The target is hydroxyacylglutathione hydrolase from Clostridiaceae.

Target sequence: MSKSSPLQIAFLDVGHGDTIIISIIEDGIKRAIIIDCNDAIKAKNYILDNEIQVVDYILITHLHQDHYKGINMLIDSLIKNGIEIKNVCWEKDKYLRSDEEQRSKYNMFTKRLYEYHTNSGINYVAKRFDDKEYRRLDNKALNDFKAKIIYPNSFIANYFDDRNVNNTSAVVQIEYKEFKIILPGDLEGEGWYFLKKDFDDLKCNILKMPHHGGYFKGKAHELSTSEVIDNSAPEFAVISTGQNEKYKHPSKETIEYLASKNINILCTEVTDLCDKKRLDKKECIISKLGIKYKGNSASCPCAGNIIFEIDDEIKLVSHNSLILNEVRDNFEDRTCINLQ

Starting minibinder sequence: SRLLRRIIRLIREAIRFVREQGEAIERSSALRQQLIDAYIDVFDTLAELEHDPEVARALFQFFEDFDDMLGVPNKDAMLRFFERLLRFWERLA

The predicted pose of the binder on its target:
Amino acid sequence: MSKSSPLQIAFLDVGHGDTIIISIIEDGIKRAIIIDCNDAIKAKNYILDNEIQVVDYILITHLHQDHYKGINMLIDSLIKNGIEIKNVCWEKDKYLRSDEEQRSKYNMFTKRLYEYHTNSGINYVAKRFDDKEYRRLDNKALNDFKAKIIYPNSFIANYFDDRNVNNTSAVVQIEYKEFKIILPGDLEGEGWYFLKKDFDDLKCNILKMPHHGGYFKGKAHELSTSEVIDNSAPEFAVISTGQNEKYKHPSKETIEYLASKNINILCTEVTDLCDKKRLDKKECIISKLGIKYKGNSASCPCAGNIIFEIDDEIKLVSHNSLILNEVRDNFEDRTCINLQ
Amino acid sequence: SRLLRRIIRLIREAIRFVREQGEAIERSSALRQQLIDAYIDVFDTLAELEHDPEVARALFQFFEDFDDMLGVPNKDAMLRFFERLLRFWERLA
Repeated sequence: MSKSSPLQIAFLDVGHGDTIIISIIEDGIKRAIIIDCNDAIKAKNYILDNEIQVVDYILITHLHQDHYKGINMLIDSLIKNGIEIKNVCWEKDKYLRSDEEQRSKYNMFTKRLYEYHTNSGINYVAKRFDDKEYRRLDNKALNDFKAKIIYPNSFIANYFDDRNVNNTSAVVQIEYKEFKIILPGDLEGEGWYFLKKDFDDLKCNILKMPHHGGYFKGKAHELSTSEVIDNSAPEFAVISTGQNEKYKHPSKETIEYLASKNINILCTEVTDLCDKKRLDKKECIISKLGIKYKGNSASCPCAGNIIFEIDDEIKLVSHNSLILNEVRDNFEDRTCINLQ
Repeated sequence: SRLLRRIIRLIREAIRFVREQGEAIERSSALRQQLIDAYIDVFDTLAELEHDPEVARALFQFFEDFDDMLGVPNKDAMLRFFERLLRFWERLA
């Protein structure tokens, strides 16, 4: 077979959180890499619906509970459905909360990982690396496909070990043909400063916005969100969040800067920046349209599930004109859609 | 409806299993896996109803609650979880 297979990358609409699935055919087998899991059911359904046969890596970018709490259920669900899982990639965080419940959850989580190893052959792989020997998450079967953990190295991991868990986030670079994707988890300004010093080229076509589009200000030894955007210069910026009262994400500053650079902005859900007047809290576009939606039906989607196919070009294959027309018609404060 | 009665039946089977084996589940990975498999069967059945926003929101919360319960597994916590799940679905019946 001479045709190359497209790379798929899916940013699932799971509310305020991340569930990212990368898939491609390697050696006739459809394989995936999963990065974080906020919603095990949606992740499992995506794997099954797309006929993915093997999950090579489940990566936990950092050990904040909201990033790893769905992982055990995901693994159990995939095993029950006959999906092969090869590796779980994570790093112990020395930060243990004094709260006994949080400590017990972490201890059970690690006990479950050991049980998966002994019962199902799932291996542990450390996320950190030494001497630019970046951790590979692909099978090395395709010369033009590479998935690498480019941050943190062992020195950086030890520096942040008990200081800032967000800056222990694993940053993944995906390369397919001429295209690059950067998936930075919740990496913050100081983490970006170290990443920029150690990694030669942060330019990409698709950037998952760090920290769900929050804006961090720069200072000595900390990059600003604007500097992150300048260094990556993406065509697409993906933001995985929705409306909430406690997190002011994405920040207006982030959205305005992205727009000033003519970057295509995709939010999974309608945000407080797009709906300042707050539509009827009990009404959702999905319920109003009466359509089947595989994303978060409890929220108002904007782009919804964001799925790219990458081959000779980058195609946004998840586009849904019915949903986008309703968003365009119902939200007068539409910052992302109207800024382009 | 027939689907809702099936869900309620599956939840009641999980309650019976926890009542009979609850302390053993804390110490046996095999028994704990049986409980997890039973819960996955409930979730797979409920996924057929996820188009309803109330159901979708409830599924997300129950999923988080189940995962939290496995972090501190004991018989009483497991029973409280499944009994709350049963009450929710009986209300929708």

All structures and effects here are computed rather than measured, with each outcome drawn from a comparison of predicted interfaces.

F63D comes out behind the starting design in the prediction. F63, in the binder's third helix, rests against target residues A40, G70 and M73, and with aspartate there the binder has no reliable placement. The likely cost is putting a charge on a nonpolar patch.

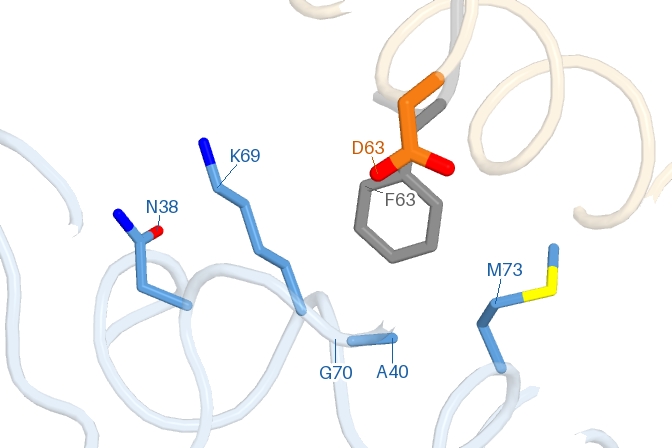
F63D near target A40, G70 and M73, with the old side chain in gray, the new one in orange and target residues in blue. Each close-up shows one of several predicted models, with close polar atoms joined by dashes; the text goes by what most predictions agree on, which may be fewer bonds.

F63L is predicted to bind about as well as the parent sequence, which stays unchanged. Leucine keeps the contact with target M73 but gives up A40 and G70, suggesting that the full aromatic ring is dispensable.

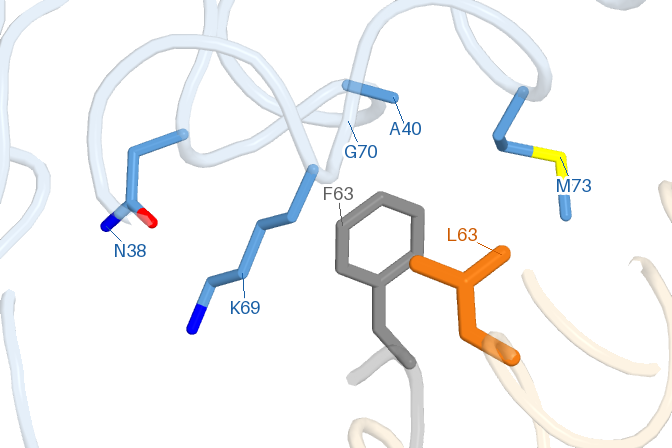
F63L beside target A40, G70 and M73.

D37M is a predicted loss. D37, in the binder's second helix, lies against target K80, whereas the methionine variant cannot be placed with confidence. A flexible, neutral chain may sacrifice attraction to the lysine without adding useful packing.

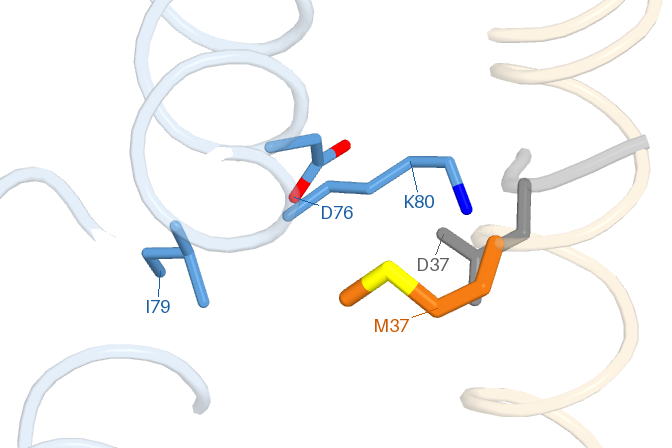
D37M with target D76, I79 and K80.

The pair R32Q/D41Y is expected to hurt. In the parent sequence these second-helix residues form salt bridges, R32 with target E115 and D41 with target K80. Removing both charges plausibly explains why the modelled complex becomes uncertain, though neither substitution can be blamed individually.

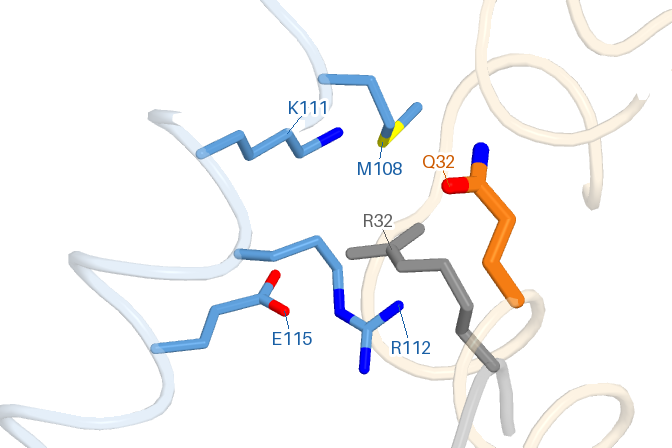
R32Q near target M108, K111, R112 and E115.

D67Y comes out level in the prediction and is not kept. D67, in the third helix, only grazes target K69 and N72, while tyrosine lies against N72 and M73 and hydrogen-bonds to D76. Binder Q33 also gains a hydrogen bond to target R112, and binder P53 meets target S297. The contacts do not explain why this brings no gain.

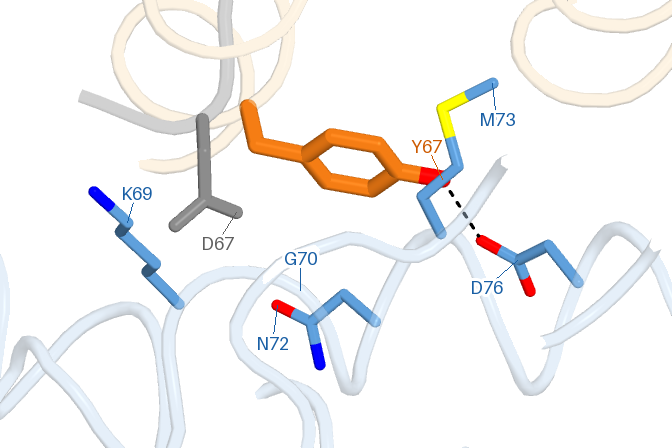
D67Y among target K69, N72, M73 and D76.

With I40H, the design is predicted to bind worse. I40 extends from the second helix to nestle among target M73, D76 and K80, and the histidine variant finds no dependable pose. A flat, polar ring is probably a poor replacement for a branched hydrocarbon here.

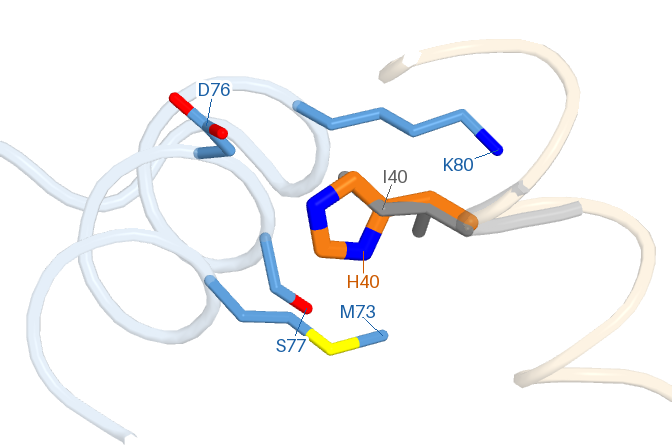
I40H with target M73, D76, S77 and K80.

I36L/E50R falls behind in the prediction. Binder I36, in the second helix, contacts target D76, and loop residue E50 just brushes target I41 and S297. The variant's placement is uncertain. Leucine may fit differently, or arginine may be unwelcome near target K42, but the effects cannot be separated.

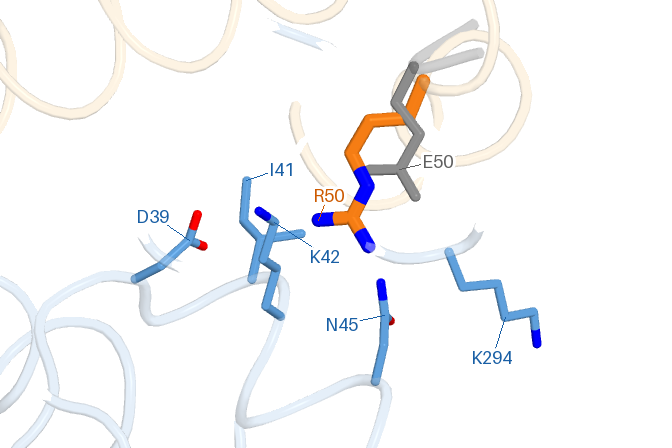
E50R near target D39, I41, K42 and K294.

D37F is a predicted gain, and this variant becomes the parent sequence. Where aspartate touched only target K80, phenylalanine lies against both D76 and K80. Charged side chains still offer carbon surfaces for packing. Since methionine fell behind at this position, the benefit seems to come from the broad, rigid ring rather than hydrophobicity alone.

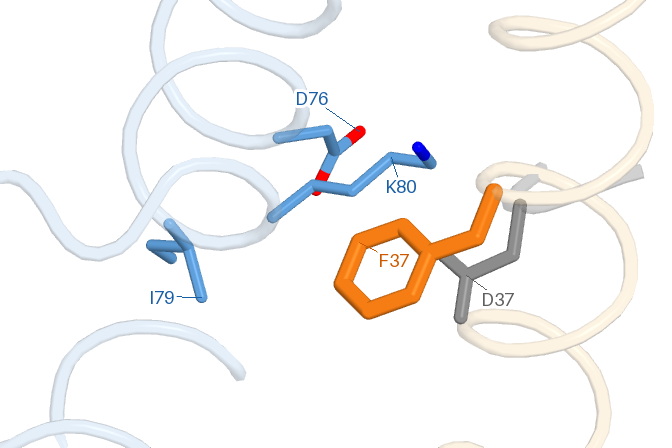
D37F beside target D76, I79 and K80.

R32E/E50G/F63D produces a large predicted loss. In the parent sequence, R32 pairs with target E115 despite sitting near K111, E50 now pairs with target K42, and F63 covers target M73. The variant reverses one charge, removes another and repeats the unfavorable aspartate at 63, leaving no trustworthy pose. All three substitutions could contribute.

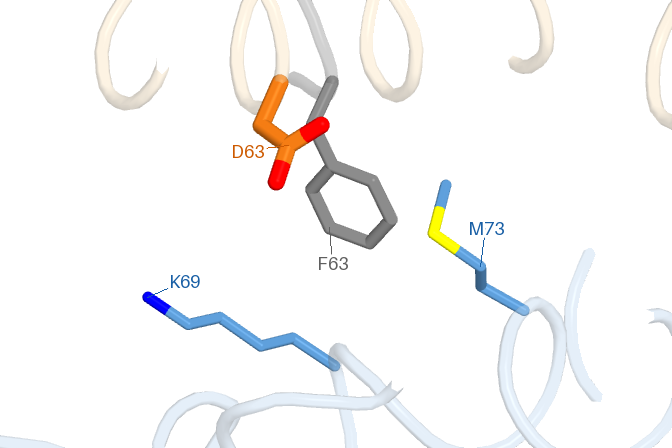
F63D with target K69 and M73.

D44S is predicted to bind worse. The salt bridge from this second-helix position to target K44 becomes a hydrogen bond. Serine still reaches the lysine, so the negative charge appears to be what matters.

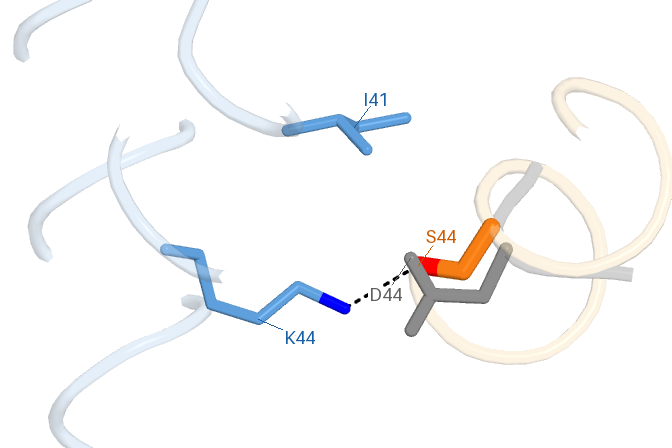
D44S next to target I41 and K44.

F63T/D67Y comes out ahead in the prediction, and both substitutions are carried forward. Threonine only skims target M73, which F63 had covered. Y67 trades the aspartate's salt bridge with target R112 for packing against N72 and M73 and a hydrogen bond to D76. Elsewhere, binder Q33 gains a hydrogen bond to target D76, while binder I40 loses touch with target S77.

Tyrosine may be taking over the coverage of M73. However, D67Y alone was neutral in an earlier parent sequence and F63T is untested alone, so neither gets sole credit.

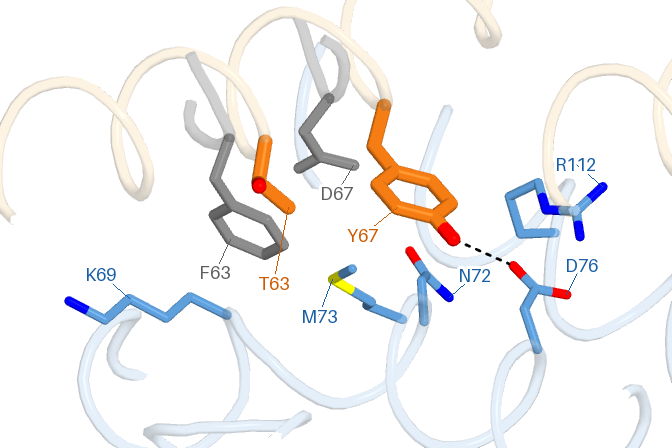
F63T/D67Y with target N72, M73, D76 and R112.

S29N/I40R/D52L is expected to hurt badly. Binder S29, in the second helix, hydrogen-bonds to target N119, I40 sits against target D76 and K80, and loop residue D52 has no consistent partner. The variant cannot be docked convincingly. Arginine beside K80 is a reasonable suspect given the I40H result, although the other substitutions may share the blame.

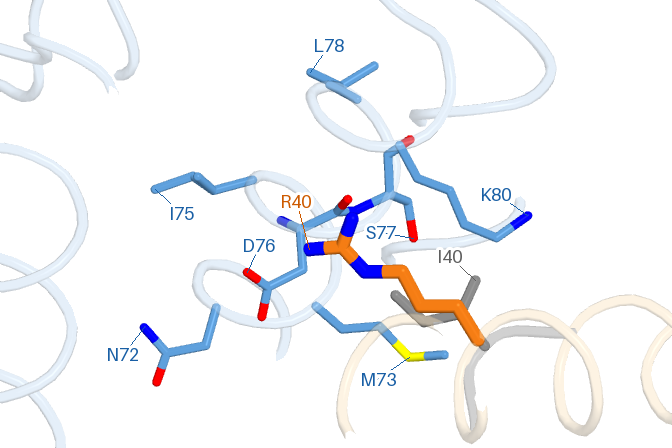
I40R, laid onto the parent sequence's pose, near target M73, D76, S77 and K80.

For F37Y/Y67T, the prediction is a loss. F37 contacts target I79 and K80 at this stage, but Y37 retains only K80. T67 touches target M108 instead of N72, M73 and D76. The binder shifts: its S29, R32 and H51 lose their respective contacts with target N119, E115 and Y293, and R32 approaches the like-charged target K111. Binder I40 picks up target M73 and S77, apparently not enough to compensate. Either substitution could drive the shift.

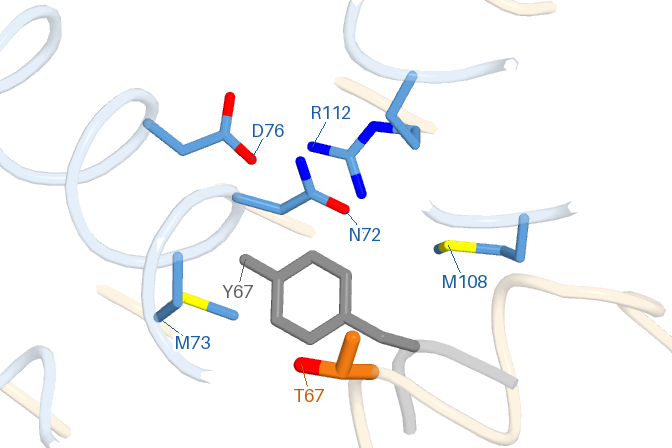
Y67T among target N72, M73, D76 and M108.

F43A comes out far ahead in the prediction and joins the parent sequence. F43, in the second helix, presses against target I41 and M73, which alanine hardly reaches. Meanwhile binder A47 settles onto target I41 and binder I40 regains target S77, although binder Q33 and H51 lose their contacts with target D76 and Y293. The bulky ring may have been keeping the rest of the helix from seating well.

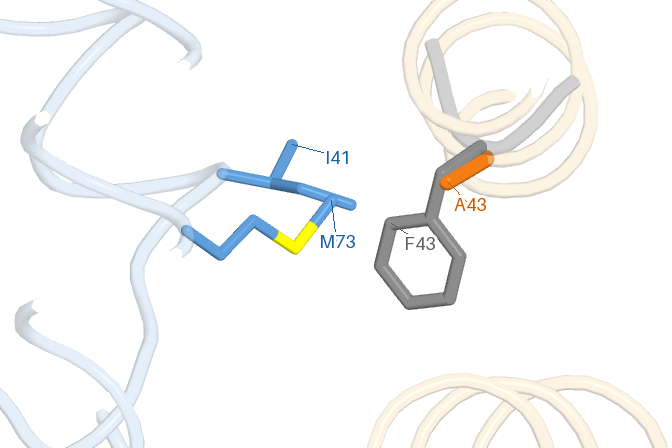
F43A beside target I41 and M73.

S29P/F60K/D68Y is predicted to bind better and is kept. Position 29 has only marginal contact with target N119, before and after. In the third helix, F60 leaned on target K69, whereas K60 forms a salt bridge with target D39. Y68 gives up a salt bridge to target K105 but spreads across S104, K105 and M108, hydrogen-bonding to S104. Binder P53 also meets target A298, and binder G71 gains a backbone hydrogen bond to target K111. The contacts point toward positions 60 and 68, but no variant isolates either.

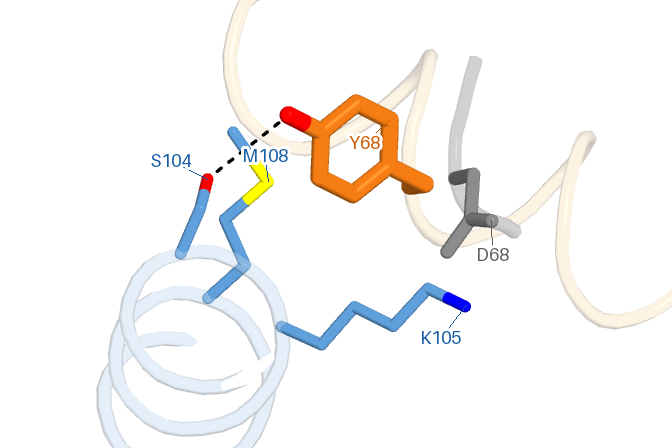
D68Y with target S104, K105 and M108.

The best design overall carries S29P/D37F/F43A/F60K/F63T/D67Y/D68Y. It is predicted to bind far better than the start, with a confidently modelled interface.

Final sequence: SRLLRRIIRLIREAIRFVREQGEAIERSPALRQQLIFAYIDVADTLAELEHDPEVARALKQFTEDFYYMLGVPNKDAMLRFFERLLRFWERLA

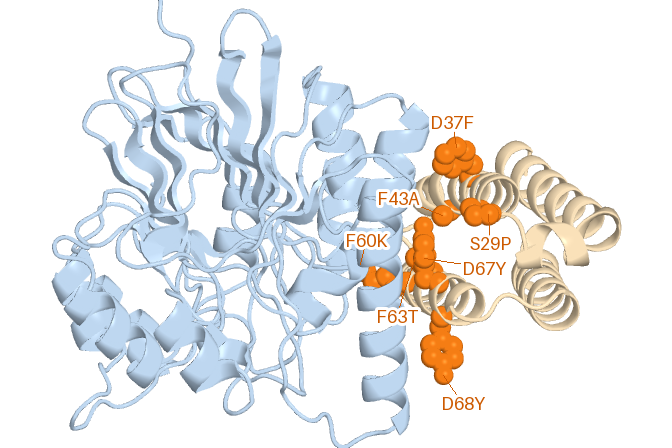
The whole final complex, with the target in pale blue, the binder in pale orange and side chains that differ from the start as orange spheres.

The predictions favor a binder that covers the target helix from N72 to K80 with nonpolar and aromatic side chains: isoleucine at binder positions 36 and 40, phenylalanine at 37, and a tyrosine at 67 that also hydrogen-bonds to target D76. Nearby, less bulk can serve well. Alanine is strongly preferred over phenylalanine at 43, and 63 accepts leucine or, alongside Y67, threonine.

Around this core, they favor complementary charges, with binder D41, D44, E50 and E64 facing target K80, K44, K42 and K105, respectively. Of these, only D44 is tested alone. Lysine at 60, facing target D39, and tyrosine at 68, over target S104, K105 and M108, are favored as part of a combined change. The predictions argue against aspartate at 63, histidine and probably arginine at 40, methionine at 37, and removing the acidic partners of the target's lysines.